User: Which surface does the binder cover? The target is a pyridoxamine 5'-phosphate oxidase N-terminal domain-containing protein, and the binder is a 67-residue minibinder.

Target: MKQLVLTILALASITISANAQTNNNMQEVHDFLKKCGTYFIATVEGDQPRVRPFGTVNIFDGKLYIQTGKKKDVAKQIAQNPKIEICAFDGAGQWIRIQAVAVEDVHREAKQSMLDAYPNLQNMYSADDDNTLTLYITEVTATIASFSGEPKVIKF

Starting binder: SEEPSDEEKRAAKKLLVKLAEELGLNTDDDDYQVMQFLDRFSDAKTMSELRQVGRDALAWIERRLAQ

A model of the two together, with the target as the first chain:
Amino acid sequence: MKQLVLTILALASITISANAQTNNNMQEVHDFLKKCGTYFIATVEGDQPRVRPFGTVNIFDGKLYIQTGKKKDVAKQIAQNPKIEICAFDGAGQWIRIQAVAVEDVHREAKQSMLDAYPNLQNMYSADDDNTLTLYITEVTATIASFSGEPKVIKF
Amino acid sequence: SEEPSDEEKRAAKKLLVKLAEELGLNTDDDDYQVMQFLDRFSDAKTMSELRQVGRDALAWIERRLAQ
């Protein structure tokens, strides 16, 4: 009895610590992208790399979201191959590269959270339309680099 | 110059979005450019600035339609 309870408590403590580190890691990547304002998202169309600017990033329900429309070429490309890469420059000597997998989230709450974070999106998108596409990223390896120091690698 | 009202900003934003939609300006790059203009409308501190954003948006549309 005592040994089982101690084992359960130890496992719970490990899980709580790993979740806190994951949340901190996700927040750091979010804050870097937010600071940049504009980031560039690369996708593939068959064997052709495609890239375009994006400007939305939000944490909701423990996930890091980006947003686009289902009618856009980027959305069709992600539907065919969900592997993406993001690159952004902070304007002050640092840049980030993020390898990730984008996963569609159809929940109204995820869509609304992005619209609340970026109210001007509501001129073009609604949580209730058939076009708004929110995606969270997973399997993330992010590298923050500069000319003057060792790169910082962040995973979540 | 007077500060634009929230209603004047909303009207400018709605007009740009509707015009871009009606003209079929719907690529990834078009959406990004429209969002930049919407932010500039929000940030305008004077009617003169609001009108300048409008002129810049119209100039962008003219260049885009010439492509």

Expert: It covers a patch running from the target's Thr38, Arg52, Pro53 and Phe54, past Lys72 and Val74, to the stretch from Asn120 to Tyr125. Its second helix makes most of the contacts. Every structure and change in binding here is computed, and none is confirmed by measurement.

User: Each step mutates the best binder so far, the incumbent. The first is K13Y+T27S. Lys13 in helix 1 hydrogen-bonds to target Asn120, and loop residue Thr27 grazes target Lys72. Is predicted binding tighter, looser or the same?

Expert: Much looser. The binder adopts a different pose, with Tyr13 making no lasting contact and Ser27 brushing target Asp73. Losing the bond to Asn120 may contribute, though either mutation could be responsible.

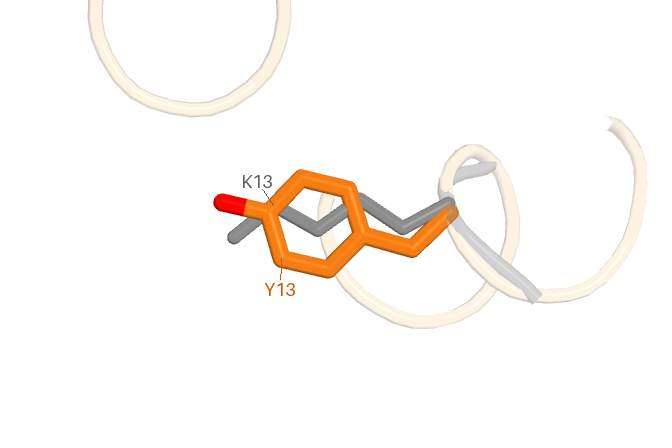
K13Y is shown without target neighbors, in a scheme where old side chains are gray, new ones orange and target residues blue. Throughout, dashed lines are the polar contacts of just the one model drawn; the text counts only contacts that most of the models share.

User: Y32M+D39Q changes helix 2. Tyr32 hydrogen-bonds to target Thr38 and rests against it, Pro53 and Phe54, while Asp39 hydrogen-bonds to target Asn120. Is this a predicted gain, a loss or neutral?

Expert: A large loss. In a new pose, Met32 touches only Pro53 and Gln39 finds no stable partner. Methionine lacks tyrosine's ring and hydroxyl, so both ends of the helix probably lose their hold.

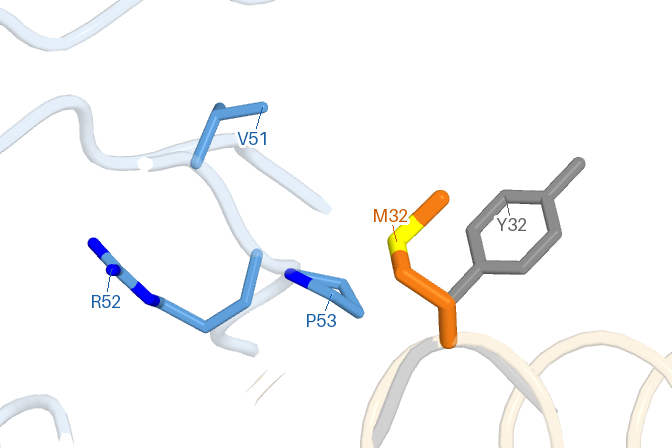
Y32M appears with target Val51, Arg52 and Pro53.

User: Y32A+M35E replaces that tyrosine along with Met35, which nestles against target Asn120, Leu121 and Met124. Is binding expected to strengthen?

Expert: No, it is predicted to weaken greatly, and no reliable pose emerges. Alanine likely leaves the tyrosine's space empty, while glutamate brings charge to a largely nonpolar spot.

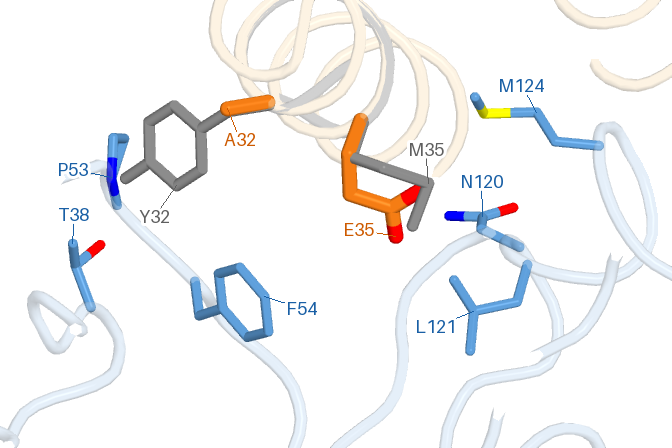
Y32A+M35E appears with target Thr38, Pro53, Phe54, Asn120, Leu121 and Met124.

User: In V17I+V34I, Val17 of helix 1 leans on target Asn123 and Met124, and Val34 of helix 2 just reaches Met124. Does the pair raise, lower or preserve predicted binding?

Expert: It lowers it sharply. The isoleucines keep the valines' contacts, but binder Asp28 loses its hydrogen bond to the target's Val74 backbone, and binder Asp31 stops packing against target Lys72 and Met124. Extra bulk may nudge helix 2 out of place.

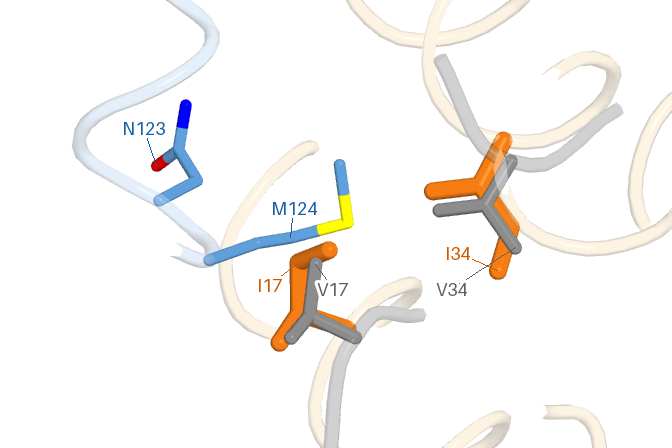
V17I+V34I appears with target Asn123 and Met124.

User: N26F+Y32T alters loop residue Asn26, which has a backbone hydrogen bond to target Lys72, and Tyr32 beside target Thr38. Will the target be bound less tightly in the prediction?

Expert: Yes, far less tightly. The pose shifts, with Phe26 lying against target Lys71 and bonding backbone to backbone with Asp73. Thr32 makes no lasting contact, probably being too short, and binder Lys13 and Asp28 lose their hydrogen bonds.

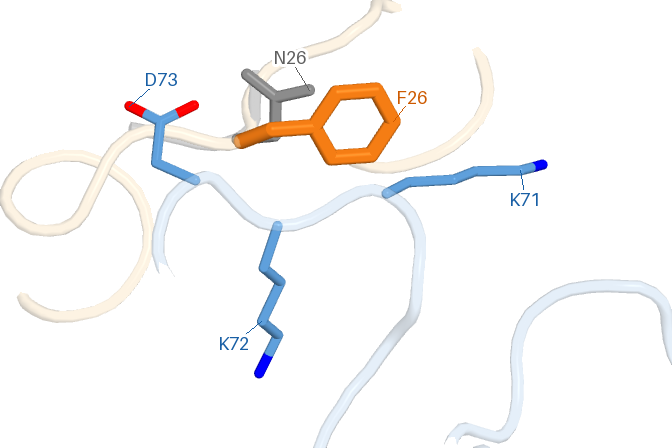
N26F appears with target Lys71, Lys72 and Asp73.

User: N26D+D31E changes the same asparagine and Asp31 in helix 2, which forms a salt bridge with target Lys72, hydrogen-bonds to Tyr125 and packs against Lys72 and Met124. What is the predicted verdict?

Expert: Tighter, so this becomes the incumbent. Asp26 keeps the backbone bond, and Glu31 retains the old contacts while also packing against Tyr125, although binder Asp28 lets go of target Val74. Added negative charge near Lys72 or glutamate's longer reach could help, but the effects are not separated.

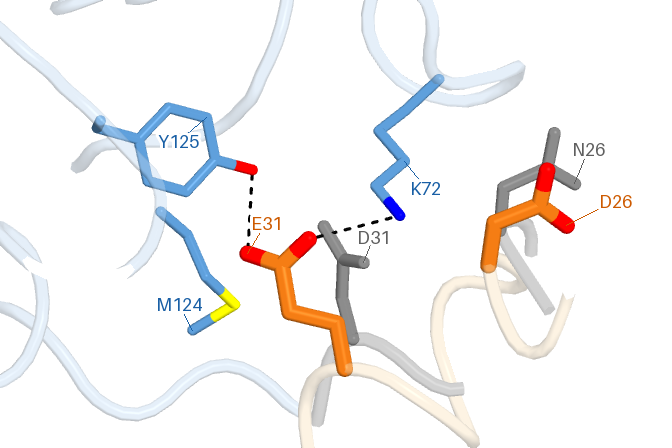
N26D+D31E appears with target Lys72, Met124 and Tyr125.

User: K13S+E31Y replaces Lys13, bonded to target Asn120, and Glu31, bonded to target Lys72 and Tyr125. How would you label its predicted effect?

Expert: A large loss, with no trustworthy pose. Tyrosine cannot form the salt bridge, and serine may be too short to reach Asn120.

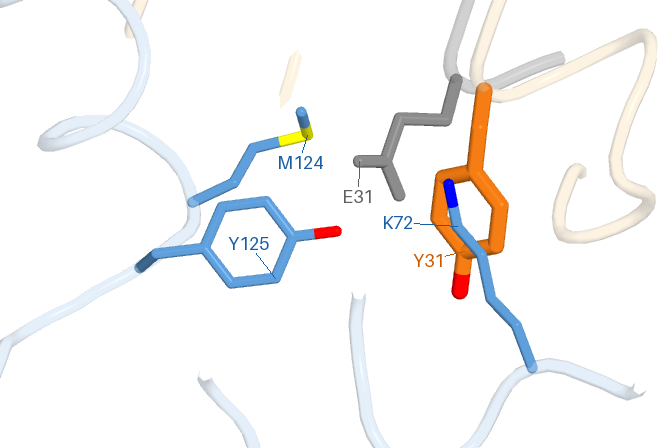
E31Y appears with target Lys72, Met124 and Tyr125.

User: In Y32K+L38I, Tyr32 touches target Thr38 and Pro53. Binder Leu38, in helix 2, packs against target Asn120 and Asn123 and has a backbone hydrogen bond to Asn120. Is stronger binding predicted?

Expert: No, much weaker, and the placement is uncertain. Lysine puts positive charge near target Arg52, and isoleucine branches close to the helix backbone; either might spoil the fit.

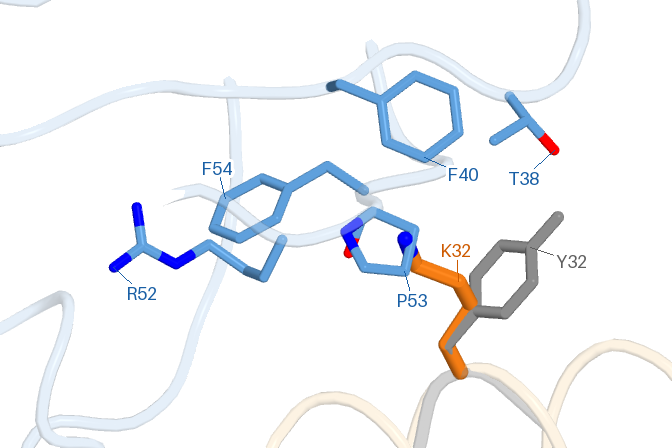
Y32K appears with target Thr38, Phe40, Arg52, Pro53 and Phe54.

User: D26W changes only the loop aspartate, whose backbone bonds to target Lys72. Does it raise, lower or preserve computed binding?

Expert: It roughly preserves it, and the incumbent stays. Trp26 only skims Lys72, while binder Asp28 gains a salt bridge to that lysine, perhaps compensating. An acid at position 26 appears dispensable.

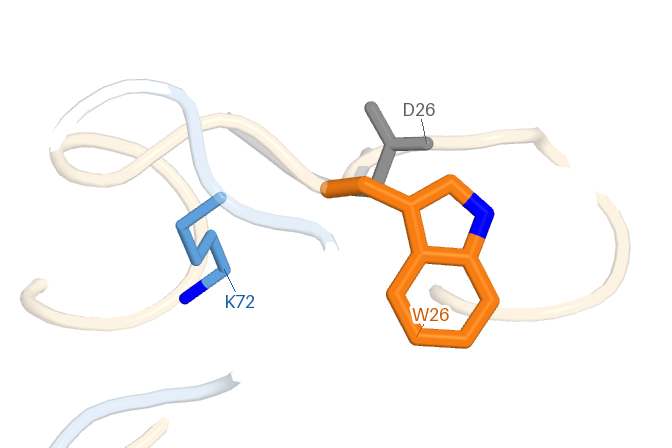
D26W appears with target Lys72.

User: Q33M changes a helix 2 glutamine that has no lasting target contact. Is the target expected to be held less tightly?

Expert: No, more tightly, and Met33 is carried forward. It makes no lasting contact either, but binder Asp28 now packs against target Val74 and binder Val34 against target Met124. The benefit looks indirect, perhaps because methionine steadies the helix.

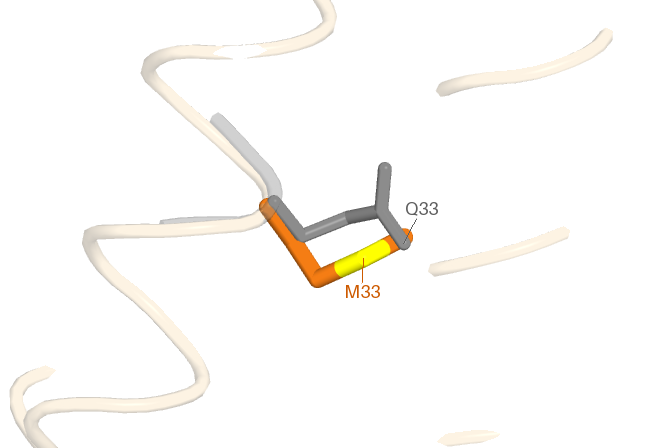
Q33M is shown with no target residue near enough to draw.

User: D29Q+E31Q changes Asp29 in helix 2, which grazes target Arg52 and Pro53, and Glu31, the partner of target Lys72 and Tyr125. Tighter, looser or the same in the prediction?

Expert: Far looser, without a dependable pose. Glutamine is nearly glutamate's shape but uncharged, which suggests the salt bridge matters. Removing Asp29's charge near Arg52 may also hurt.

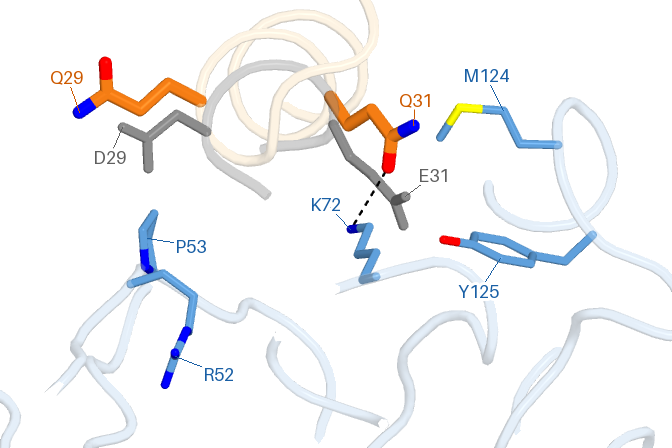
D29Q+E31Q appears with target Arg52, Pro53, Lys72, Met124 and Tyr125.

User: In D28L+Y32Q, Asp28 of helix 2 forms a salt bridge with target Arg52 and packs against it and Val74. Tyr32 contacts target Thr38 and Pro53. Predicted gain, loss or neutral?

Expert: A large loss. Leu28 packs against Arg52, Lys72 and Val74 but cannot pair with a charge. Gln32 keeps the Thr38 hydrogen bond and touches Pro53 and Phe54, while binder Glu31 and Val34 lose some packing. These contacts apparently cannot replace the salt bridge, the aromatic ring, or both.

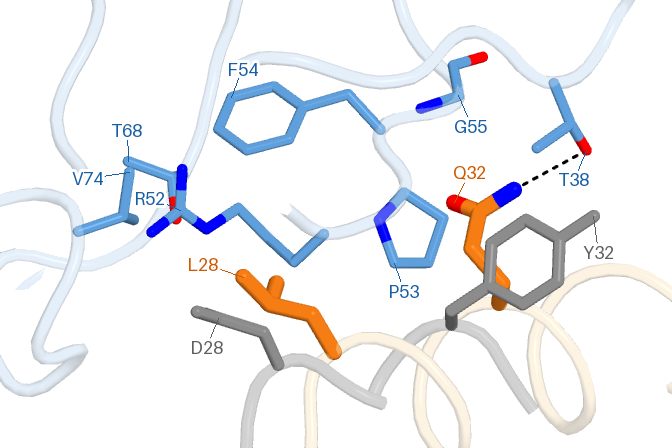
D28L+Y32Q appears with target residues including Thr38, Arg52, Pro53, Phe54 and Val74.

User: V17A+D26K changes Val17, against target Asn123 and Met124, and Asp26, backbone-bonded to target Lys72. Does modelled binding exceed the incumbent's?

Expert: No, it about matches, so neither mutation is kept. Ala17 touches only Asn123, and Lys26 brushes Lys72. Binder Asp28 leaves Val74 but again gains a salt bridge to Lys72, and binder Lys13 packs against Asn120, possibly offsetting the losses.

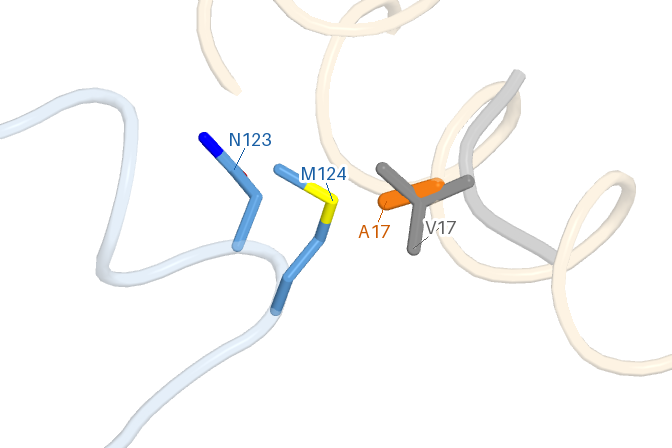
V17A appears with target Asn123 and Met124.

User: L23N+S48D alters Leu23 in helix 1 and Ser48 in helix 3, neither in steady contact with the target. Is predicted binding raised, lowered or preserved?

Expert: Raised, making this the incumbent. Neither new residue makes steady contact. Binder Asp28 regains its hydrogen bond to the target's Val74 backbone, while binder Glu31 stops packing against Met124. The contacts do not clearly explain the gain.

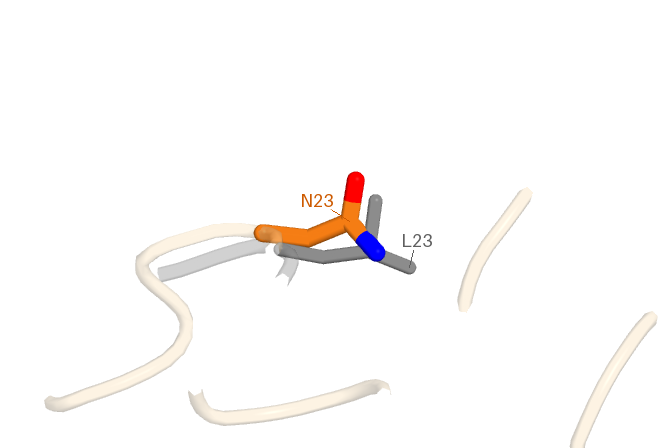
L23N is shown with no target residue near enough to draw.

User: E31D shortens the glutamate that packs against and bonds to target Lys72 and Tyr125. Will the predicted hold be looser?

Expert: No, about equally tight, and Glu31 stays. Asp31 makes the same contacts, and binder Tyr32 picks up target Phe54. Charge seems more important here than length, which cautions against crediting the earlier gain to D31E alone.

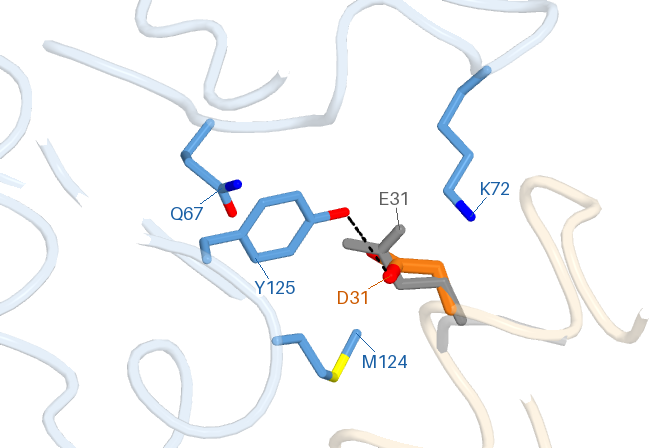
E31D appears with target Gln67, Lys72, Met124 and Tyr125.

User: L38Y+S42Q changes binder Leu38, against target Asn120 and Asn123, and Ser42 in helix 2, hydrogen-bonded to Asn120. What verdict does the prediction give?

Expert: Much looser, with no convincing pose. Both replacements are larger and may crowd Asn120.

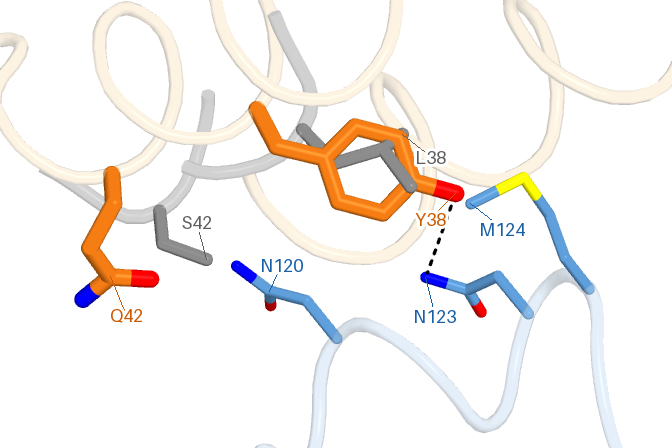
L38Y+S42Q appears with target Asn120, Asn123 and Met124.

User: K13R+D29G changes Lys13, hydrogen-bonded to target Asn120, and Asp29, lightly touching target Arg52 and Pro53. Is it a computed gain, a loss or neutral?

Expert: A loss, though a milder one. Arg13 keeps the hydrogen bond and binder Glu31 regains Met124, but Gly29 makes no lasting contact. Glycine may loosen helix 2 and removes a charge near Arg52, although arginine's share is unknown.

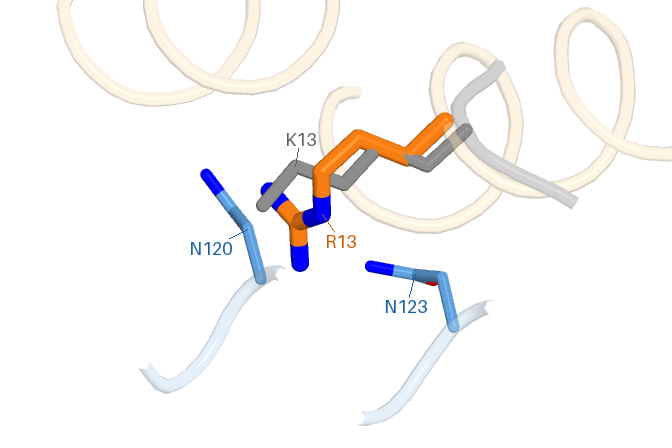
K13R appears with target Asn120 and Asn123.

User: Which design comes out best?

Expert: The one carrying L23N+N26D+D31E+Q33M+S48D. It is predicted to bind far better than the start, with a confidently modelled interface.

Final binder: SEEPSDEEKRAAKKLLVKLAEENGLDTDDDEYMVMQFLDRFSDAKTMDELRQVGRDALAWIERRLAQ

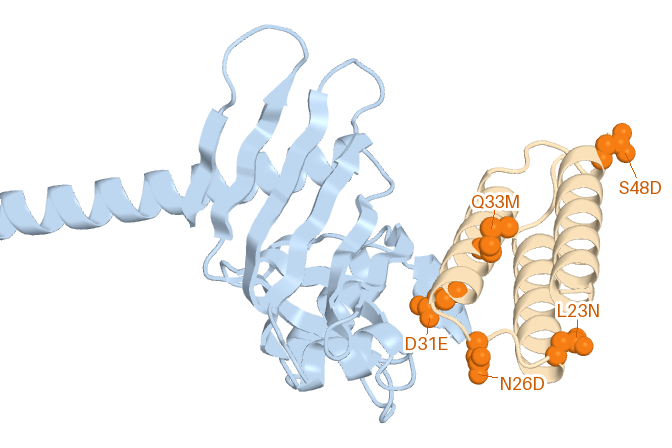
The final complex has the target in pale blue, the binder in pale orange and side chains that differ from the start as orange spheres.

User: What does this target want from a binder?

Expert: The predictions favor an interface carried by helix 2: aspartate at position 28 for target Arg52, either acid at 31 for target Lys72 and Tyr125, and tyrosine at 32 for target Thr38 and Pro53. Binder Val17, Val34, Met35 and Leu38 supply nonpolar packing along the target's Asn120 to Met124, while binder Lys13, Asp39 and Ser42 hydrogen-bond to Asn120.

Position 26 tolerates varied side chains, and gains can come from outside the contact surface, as with Met33 and the Asn23 and Asp48 pair. The predictions argue against removing the acids at 28, 29 or 31, replacing Tyr32, charging position 35, or adding bulk near target Asn120 and Met124. Those warnings all come from paired mutations, so each position's share remains an inference.